Client: The target is DNA-directed RNA polymerase subunit beta from Actinomycetes: MRAAHDTAHALVDGARDTDDPAVLDRIVAFTDKNGIDALAELWSRSSPSSLPGALWRIYLLRAVIQQDAVGTSLLFQRGIETLTTIDAAVTGAVNPTGPKEIKDLADQILRGVFRGDFGVALDRAASFSRIVASGAGSIADDQELLNPERASELTTRAHRYSVTAEEFATCAKLFRAGTLD

The starting minibinder is: SPLSKEDKEFARIVKKVRKELEAKIPPKQTKMVINTAENLFKAFGKPTEKVVKTVEKILVALRDFFIAQN

Backbone model:
């Protein structure tokens, strides 16, 4: 509990104190490979409304995209087609949004944790999650009659992304209030 | 170039923590904790006193967490 808080603040504050842009690149690379495993294990136990919990969820979001950028981009494209323009603008996605653009967006959100406005990074993560949730729900509806097992899986994913979006939005609110711990 | 004062300080901290972990937790977990700290220190690039303190704080917290898990 306290260890997760202390490590999360130390990493974010340490990264933000450097003025060398190459450090940011190396810290992002540090999250991609075997380098973060001990921190990920520690942070995975934290409340979704905490700084370490938010970092864990941004890490997971990026990891899922890296594992399946094609699948994620298909959900995202469908979500954009079904949602209002507000979420599309907040997430900052380029148009059209294919697998490469989805990976780049996830990378930009993670970089926002260490540089830029962390509250904006959390808002972008929330909007991204809402867009993908909407896309998953829309495709699940299309698949209901012909592929009910896939429709059920997509409905579960839509729910998980919706919960994640609410968690990121809550973290953004807490961060701006100075109470994200 | 030769090792900085900060490089030597970090190496001393790692050596101490590695011994503590080796006495109390499995070798695979020791490697994971030490690798995390070393990779993070390397990511900062130029070692400053502030970087040493930042990574030391993280390493000590990880040490205490993994010891408590075992």
């Amino acid at each position: 509990m306290r260890a997760a808080h202390d490590t999360a603040h130390a990493l974010v504050d340490g990264a933000r104190d450097t003025d060398d842009p190459a450090v940011l690149d190396r810290i992002v690379a540090f999250t991609d490979k075997n380098g973060i495993d001990a921190l990920a294990e520690l942070w995975s136990r934290s409340s979704p409304s905490s700084l370490p919990g938010a970092l864990w969820r941004i890490y997971l979001l990026r990891a899922v995209i890296q594992q399946d950028a094609v699948g994620t981009s298909l959900l995202f494209q469908r979500g954009i087609e079904t949602l209002t323009t507000i979420d599309a603008a907040v997430t900052g996605a380029v148009n059209p949004t294919g697998p490469k653009e989805i990976k780049d967006l996830a990378d930009q959100i993670l970089r926002g944790v260490f540089r830029g406005d962390f509250g904006v990074a959390l808002d972008r993560a929330a909007s991204f999650s809402r867009i993908v949730a909407s896309g998953a729900g829309s495709i699940a509806d299309d698949q209901e009659l012909l592929n009910p097992e896939r429709a059920s899986e997509l409905t579960t994913r839509a729910h998980r992304y919706s919960v994640t979006a609410e968690e990121f939005a809550t973290c953004a609110k807490l961060f701006r209030a100075g109470t994200l711990d | 170039s030769p090792l900085s004062k900060e490089d030597k300080e970090f190496a001393r901290i790692v050596k101490k923590v590695r011994k503590e972990l080796e006495a109390k937790i499995p070798p695979k977990q020791t490697k994971m904790v030490i690798n995390t700290a070393e990779n993070l220190f390397k990511a900062f690039g130029k070692p400053t006193e502030k970087v040493v303190k930042t990574v030391e704080k993280i390493l000590v917290a990880l040490r205490d967490f993994f010891i408590a898990q075992n």

Consultant: All structures and outcomes here are computed from modelled interfaces, not measured.

Client: The first step changes binder Leu40 to Phe and Phe44 to Tyr. What happens?

Consultant: Both sit on helix 2, where Leu40 touches target Leu11 and Phe30, and Phe44 covers target Gly14, Val23 and Ile27. Predicted binding is far weaker. Phe40 adds target Ile36 and Leu39, but Tyr44 keeps only Val23, and binder Ile58 loses target Thr7 and Ala10. Extra bulk may shift the helices, and a hydroxyl may suit this nonpolar patch poorly.

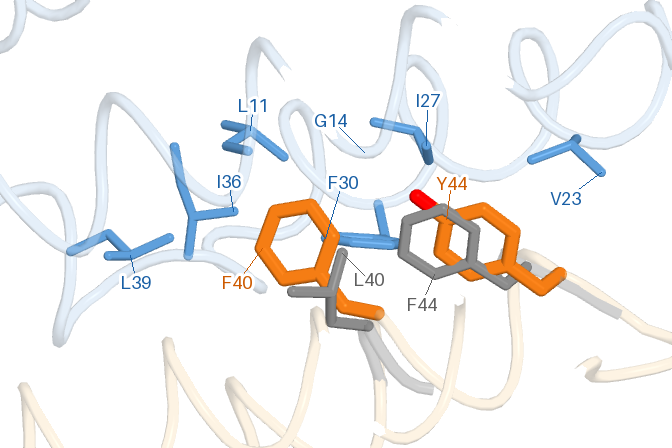
Binder Leu40 to Phe and Phe44 to Tyr, old side chains gray and new orange, with target residues including Leu11, Val23 and Phe30 in blue. Throughout, dashed lines are the polar contacts of just the one model drawn; some don't hold up in repeat predictions, and the text doesn't count them.

Client: What about Leu40 to Phe with Ala61 to Glu?

Consultant: Leu40 again starts against target Leu11 and Phe30, while Ala61, on helix 3, meets target Ala3. This ranks far worse than the parent sequence. Phe40 trades Phe30 for target Ile27, Ile36 and Leu39, and Glu61 approaches target Asp6. Crowding and repulsion between the acids could both contribute.

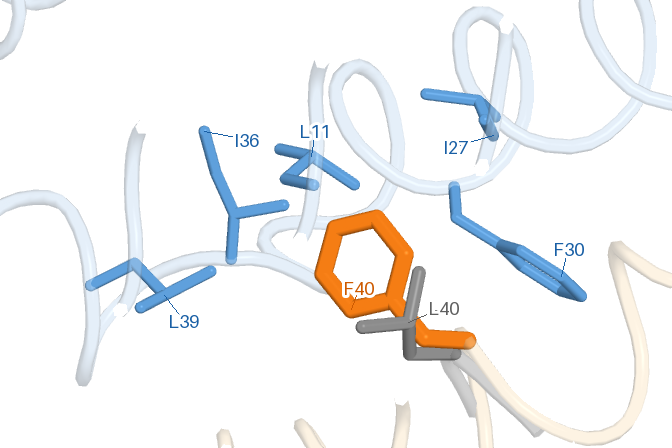
Binder Leu40 to Phe among target Leu11, Ile27, Phe30, Ile36 and Leu39.

Client: And Thr36 to Gln with Ala43 to Tyr?

Consultant: On helix 2, Thr36 nestles among target Phe30, Ala38 and Leu39 and hydrogen-bonds to the Gly35 backbone. Ala43 touches target Arg26 and Ile27. The modelled interaction gets much weaker. Gln36 bonds to the backbone of target Ala38 and Leu39 instead, Tyr43 bonds to target Asn34, and binder Leu40 loses target Leu11. The new hydrogen bonds probably cannot repay the disturbed packing.

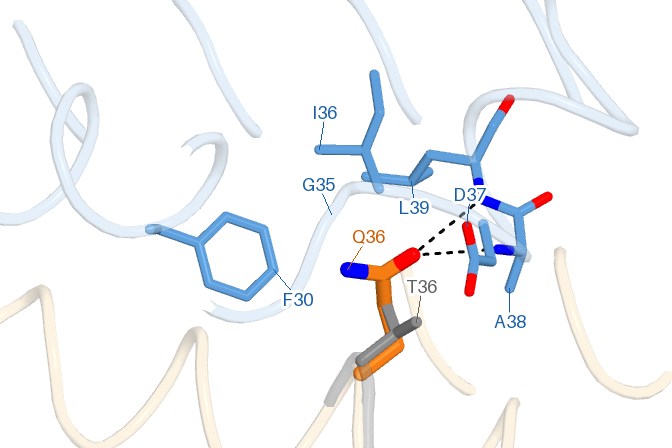
Binder Thr36 to Gln beside target Phe30, Gly35, Ala38 and Leu39.

Client: How do Phe65 to Val and Phe66 to Met fare?

Consultant: Near the end of helix 3, Phe65 lies against target Leu42 and Arg45, and Phe66 against target Ala38 and Glu41. Predicted binding is about the same, so the parent sequence stays. Val65 keeps Leu42, while Met66 has no lasting contact. These rings seem to contribute less than their size suggests.

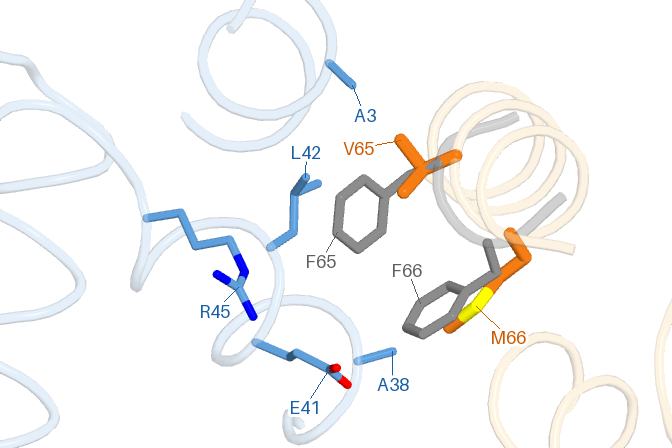
Binder Phe65 to Val and Phe66 to Met near target Ala38, Glu41, Leu42 and Arg45.

Client: What follows from Thr36 to His and Phe44 to Tyr?

Consultant: Thr36 holds the backbone of target Gly35, and Phe44 rests on target Gly14, Val23 and Ile27. The pair is predicted to destabilize the complex greatly. No reliable binding arrangement emerges, so the new contacts are unknown. Histidine may be too bulky so near the target backbone, though Tyr44 could share the blame.

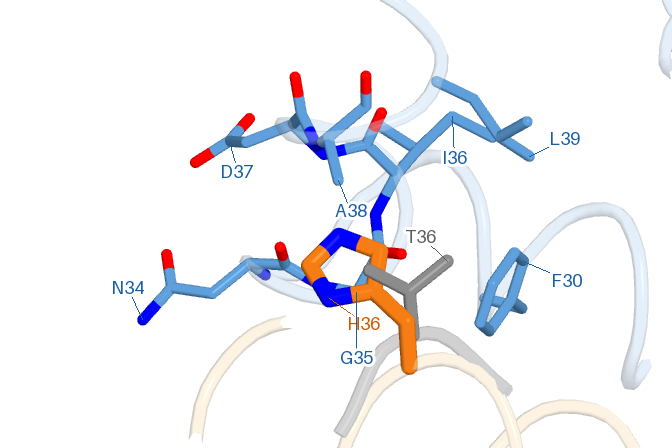
Binder Thr36 to His with target Phe30, Gly35, Ala38 and Leu39.

Client: What about Met32 to Lys and Asn39 to Glu?

Consultant: Along helix 2, Met32 touches target Asp37 and Ala38, and Asn39 touches target Phe30 and Gly35. Predicted binding is stronger, and both edits enter the parent sequence. Those contacts persist, and Lys32 adds a salt bridge to target Glu41. A positive charge beside acidic residues is a plausible cause, although the effect of Glu39 cannot be separated out.

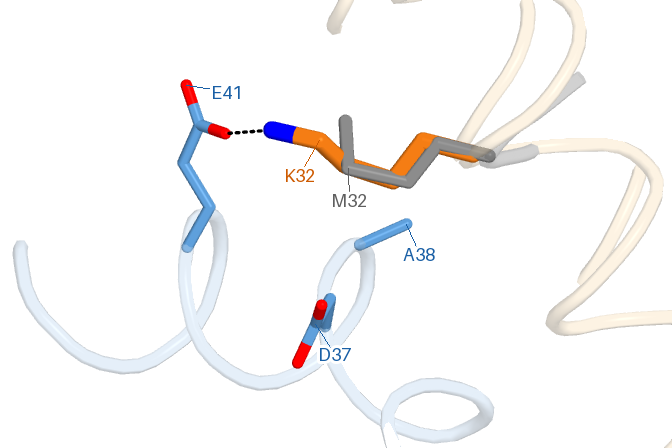
Binder Met32 to Lys beside target Asp37, Ala38 and Glu41.

Client: From there, what do Glu9 to Lys and Asn35 to Ser do?

Consultant: Glu9, on helix 1, has no stable contact with the target, and Asn35, on helix 2, only grazes target Asn34 and Gly35. The design ranks about level, and neither edit is kept. Neither new side chain engages the target, which probably explains the indifference.

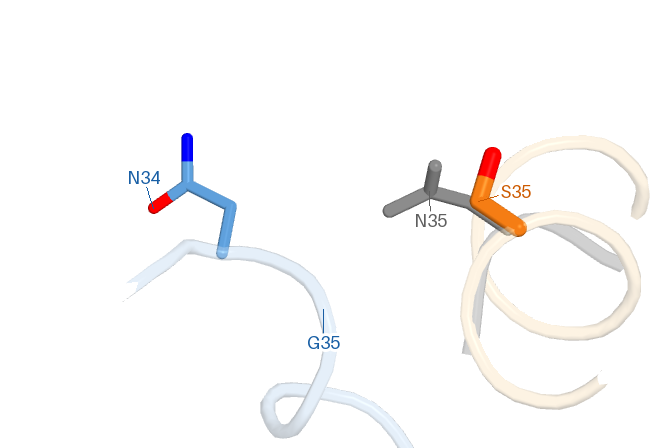
Binder Asn35 to Ser near target Asn34 and Gly35.

Client: And Pro27 to Glu with Ala61 to Gly?

Consultant: Pro27, on helix 2, has no regular partner on the target, while Ala61 meets target Ala3. This scores far above the parent sequence, so both edits carry forward. Glu27 remains out of contact, and Gly61 just brushes target Ala3 and Thr7. Binder Lys57 gains target Ala10, while some helix 2 contacts lapse. The contacts do not explain so large a gain. Glycine might let helix 3 settle differently, or replacing proline might help helix 2.

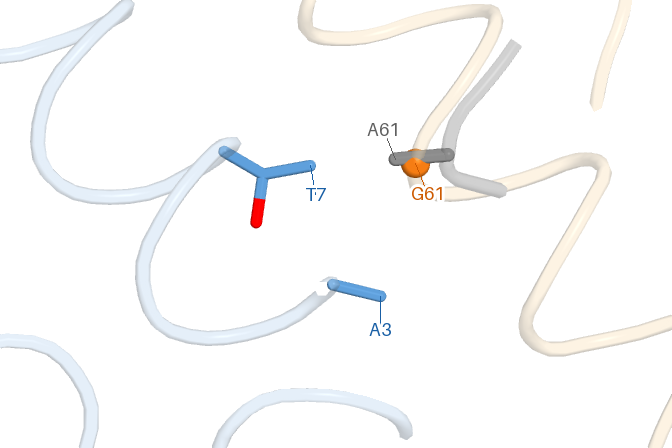
Binder Ala61 to Gly opposite target Ala3 and Thr7.

Client: How about Lys50 to Asn and Gln69 to Tyr?

Consultant: On helix 3, Lys50 forms a salt bridge with target Asp17, and Gln69 now only skims target Glu41 and Arg45. The modelled interaction gets weaker. Tyr69 leans on Arg45, but Asn50 loses touch with the target. Removing the charge pair is the likeliest cost.

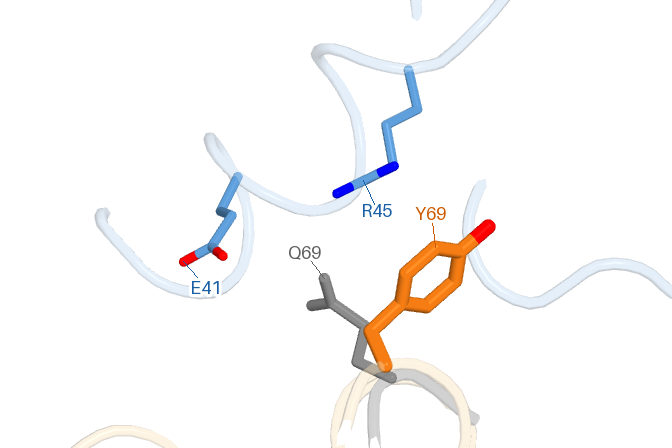
Binder Gln69 to Tyr near target Glu41 and Arg45.

Client: What happens with Lys32 to Leu and Ala43 to Trp?

Consultant: Lys32 pairs with target Glu41, and Ala43 sits against target Arg26, hydrogen-bonding to it through its own backbone. This step ranks far worse, and the binder cannot be placed with confidence. Leucine cannot form the salt bridge and tryptophan may not fit, but both explanations are inferences from chemistry alone.

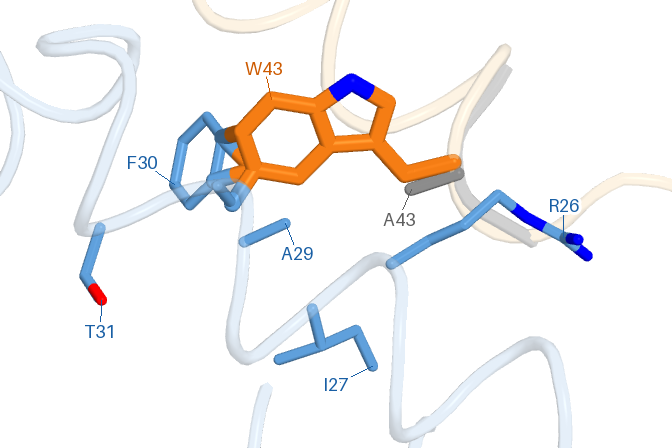
Binder Ala43 to Trp with target Arg26, Ile27 and Phe30.

Client: And Thr36 to Ser with Phe66 to Asp?

Consultant: Thr36 touches target Phe30 and Leu39 while bonding to Gly35, and Phe66 touches target Ala38 and Glu41. Predicted binding is weaker. Ser36 keeps the hydrogen bond but loses the packing, presumably for want of threonine's methyl group. Asp66 finds no steady partner, and the bridge from binder Lys32 to target Glu41 disappears, perhaps disturbed by the added acid.

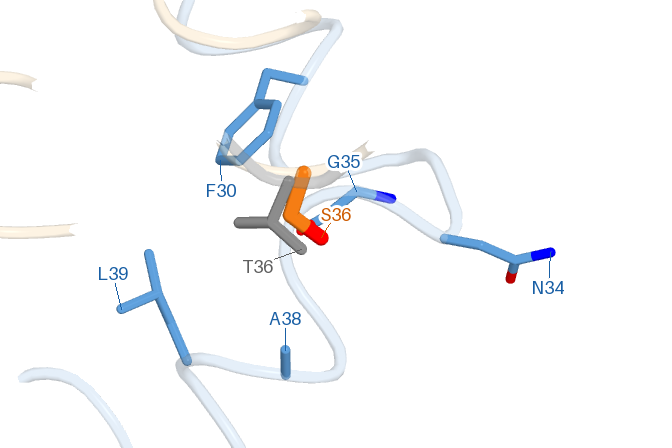
Binder Thr36 to Ser beside target Phe30, Gly35 and Leu39.

Client: What about Phe66 to Tyr and Gln69 to Leu?

Consultant: Phe66 rests on target Ala38 and Glu41, and Gln69 lightly meets target Glu41 and Arg45. The result scores below the parent sequence. Tyr66 keeps its neighbors and adds a hydrogen bond to Glu41, while Leu69 stays marginal. The contacts offer no clear reason for the drop.

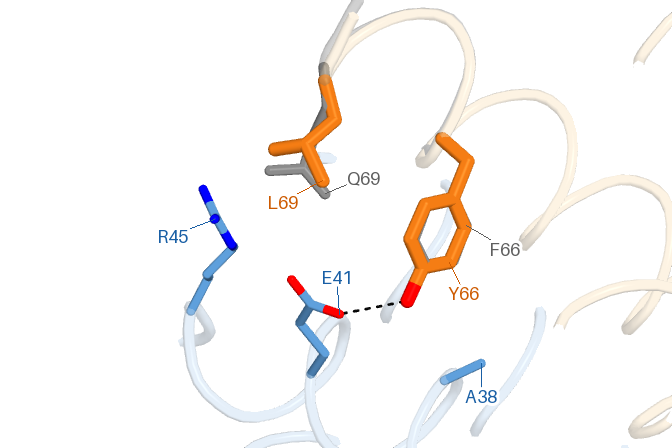
Binder Phe66 to Tyr and Gln69 to Leu near target Ala38, Glu41 and Arg45.

Client: How do Phe44 to Gln and Phe66 to Met compare?

Consultant: Phe44 now spans target Gly14, Ala15, Val23 and Ile27, and Phe66 meets target Ala38 and Glu41. The modelled interaction gets much weaker. Both replacements make only glancing contact. Since Met66 is tolerated alongside Val65 in an earlier step, suspicion falls mainly on Gln44, which puts a polar amide where a ring covers nonpolar surface.

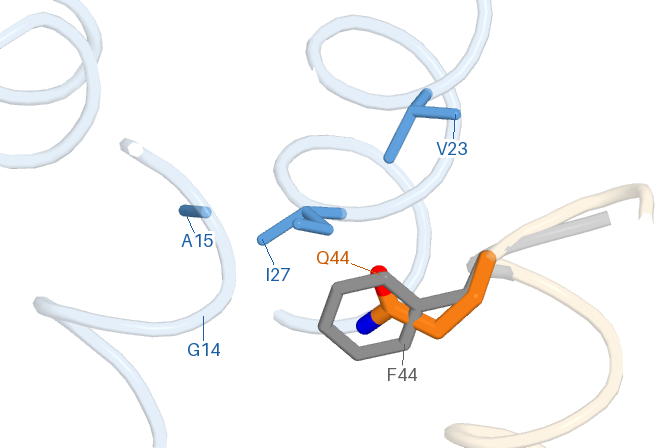
Binder Phe44 to Gln among target Gly14, Ala15, Val23 and Ile27.

Client: And Ala43 to Leu with Lys57 to Met?

Consultant: Ala43 contacts target Arg26, and Lys57, on helix 3, contacts target Ala10. Predicted binding hardly changes, so the parent sequence stands. Leu43 adds target Ile27 and Phe30, and Met57 adds target Asp6. However, binder Thr36 and Leu40 both lose packing, so gains and losses may cancel.

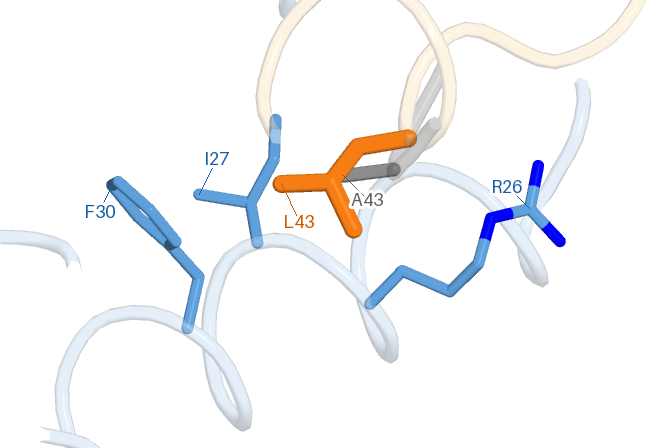
Binder Ala43 to Leu beside target Arg26, Ile27 and Phe30.

Client: What do Lys42 to Val and Thr54 to Ile give?

Consultant: Lys42, on helix 2, grazes target Arg26, and Thr54, on helix 3, touches target Ala10. The design ranks about the same and is not adopted. Val42 remains peripheral, and Ile54 extends to target Gly14. There appears to be room for isoleucine, but little reward.

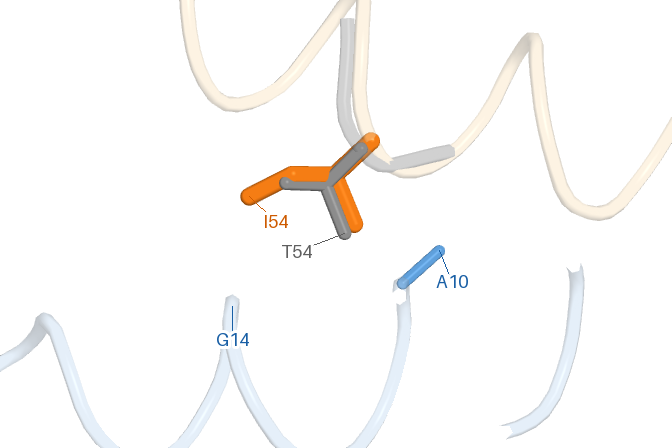
Binder Thr54 to Ile opposite target Ala10 and Gly14.

Client: Which design is best overall?

Consultant: The one carrying Pro27 to Glu, Met32 to Lys, Asn39 to Glu and Ala61 to Gly. It ranks far better than the start and has a confidently predicted interface: SPLSKEDKEFARIVKKVRKELEAKIPEKQTKKVINTAEELFKAFGKPTEKVVKTVEKILVGLRDFFIAQN

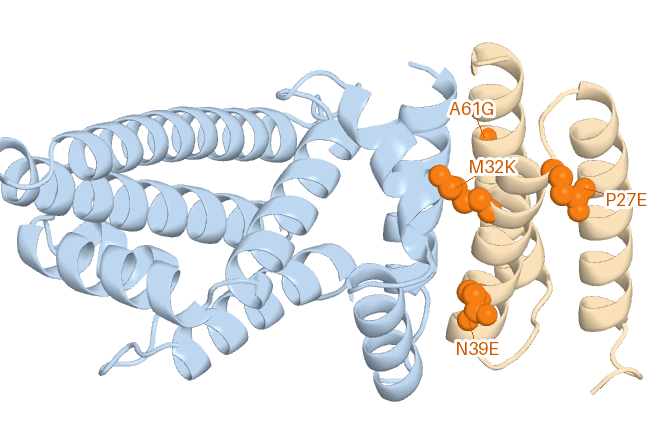
The whole final complex, target pale blue and binder pale orange, with side chains that differ from the start as orange spheres.

Client: So what does this target want from a binder?

Consultant: The predictions favor a closely fitted, largely nonpolar face on helices 2 and 3. Binder Thr36 supplies both packing and a hydrogen bond to target Gly35, Leu40 meets target Leu11 and Phe30, and Phe44 covers the patch around target Val23 and Ile27. Binder Ile58 and Leu62 extend that face, though no edit tests them. Around it, the favored design pairs binder Lys32 with target Glu41 and binder Lys50 with target Asp17. Binder Gly61 and Glu27 are favored as a pair, while positions 65 and 66 tolerate smaller nonpolar residues.

Because the edits come in pairs, individual blame is uncertain. Still, the predictions argue against replacing binder Thr36, putting aromatic rings at 40 or 43, adding polarity at 44, placing acids at 61 or 66, or removing either salt bridge. They favor preserving the existing fit over adding contacts that disturb it.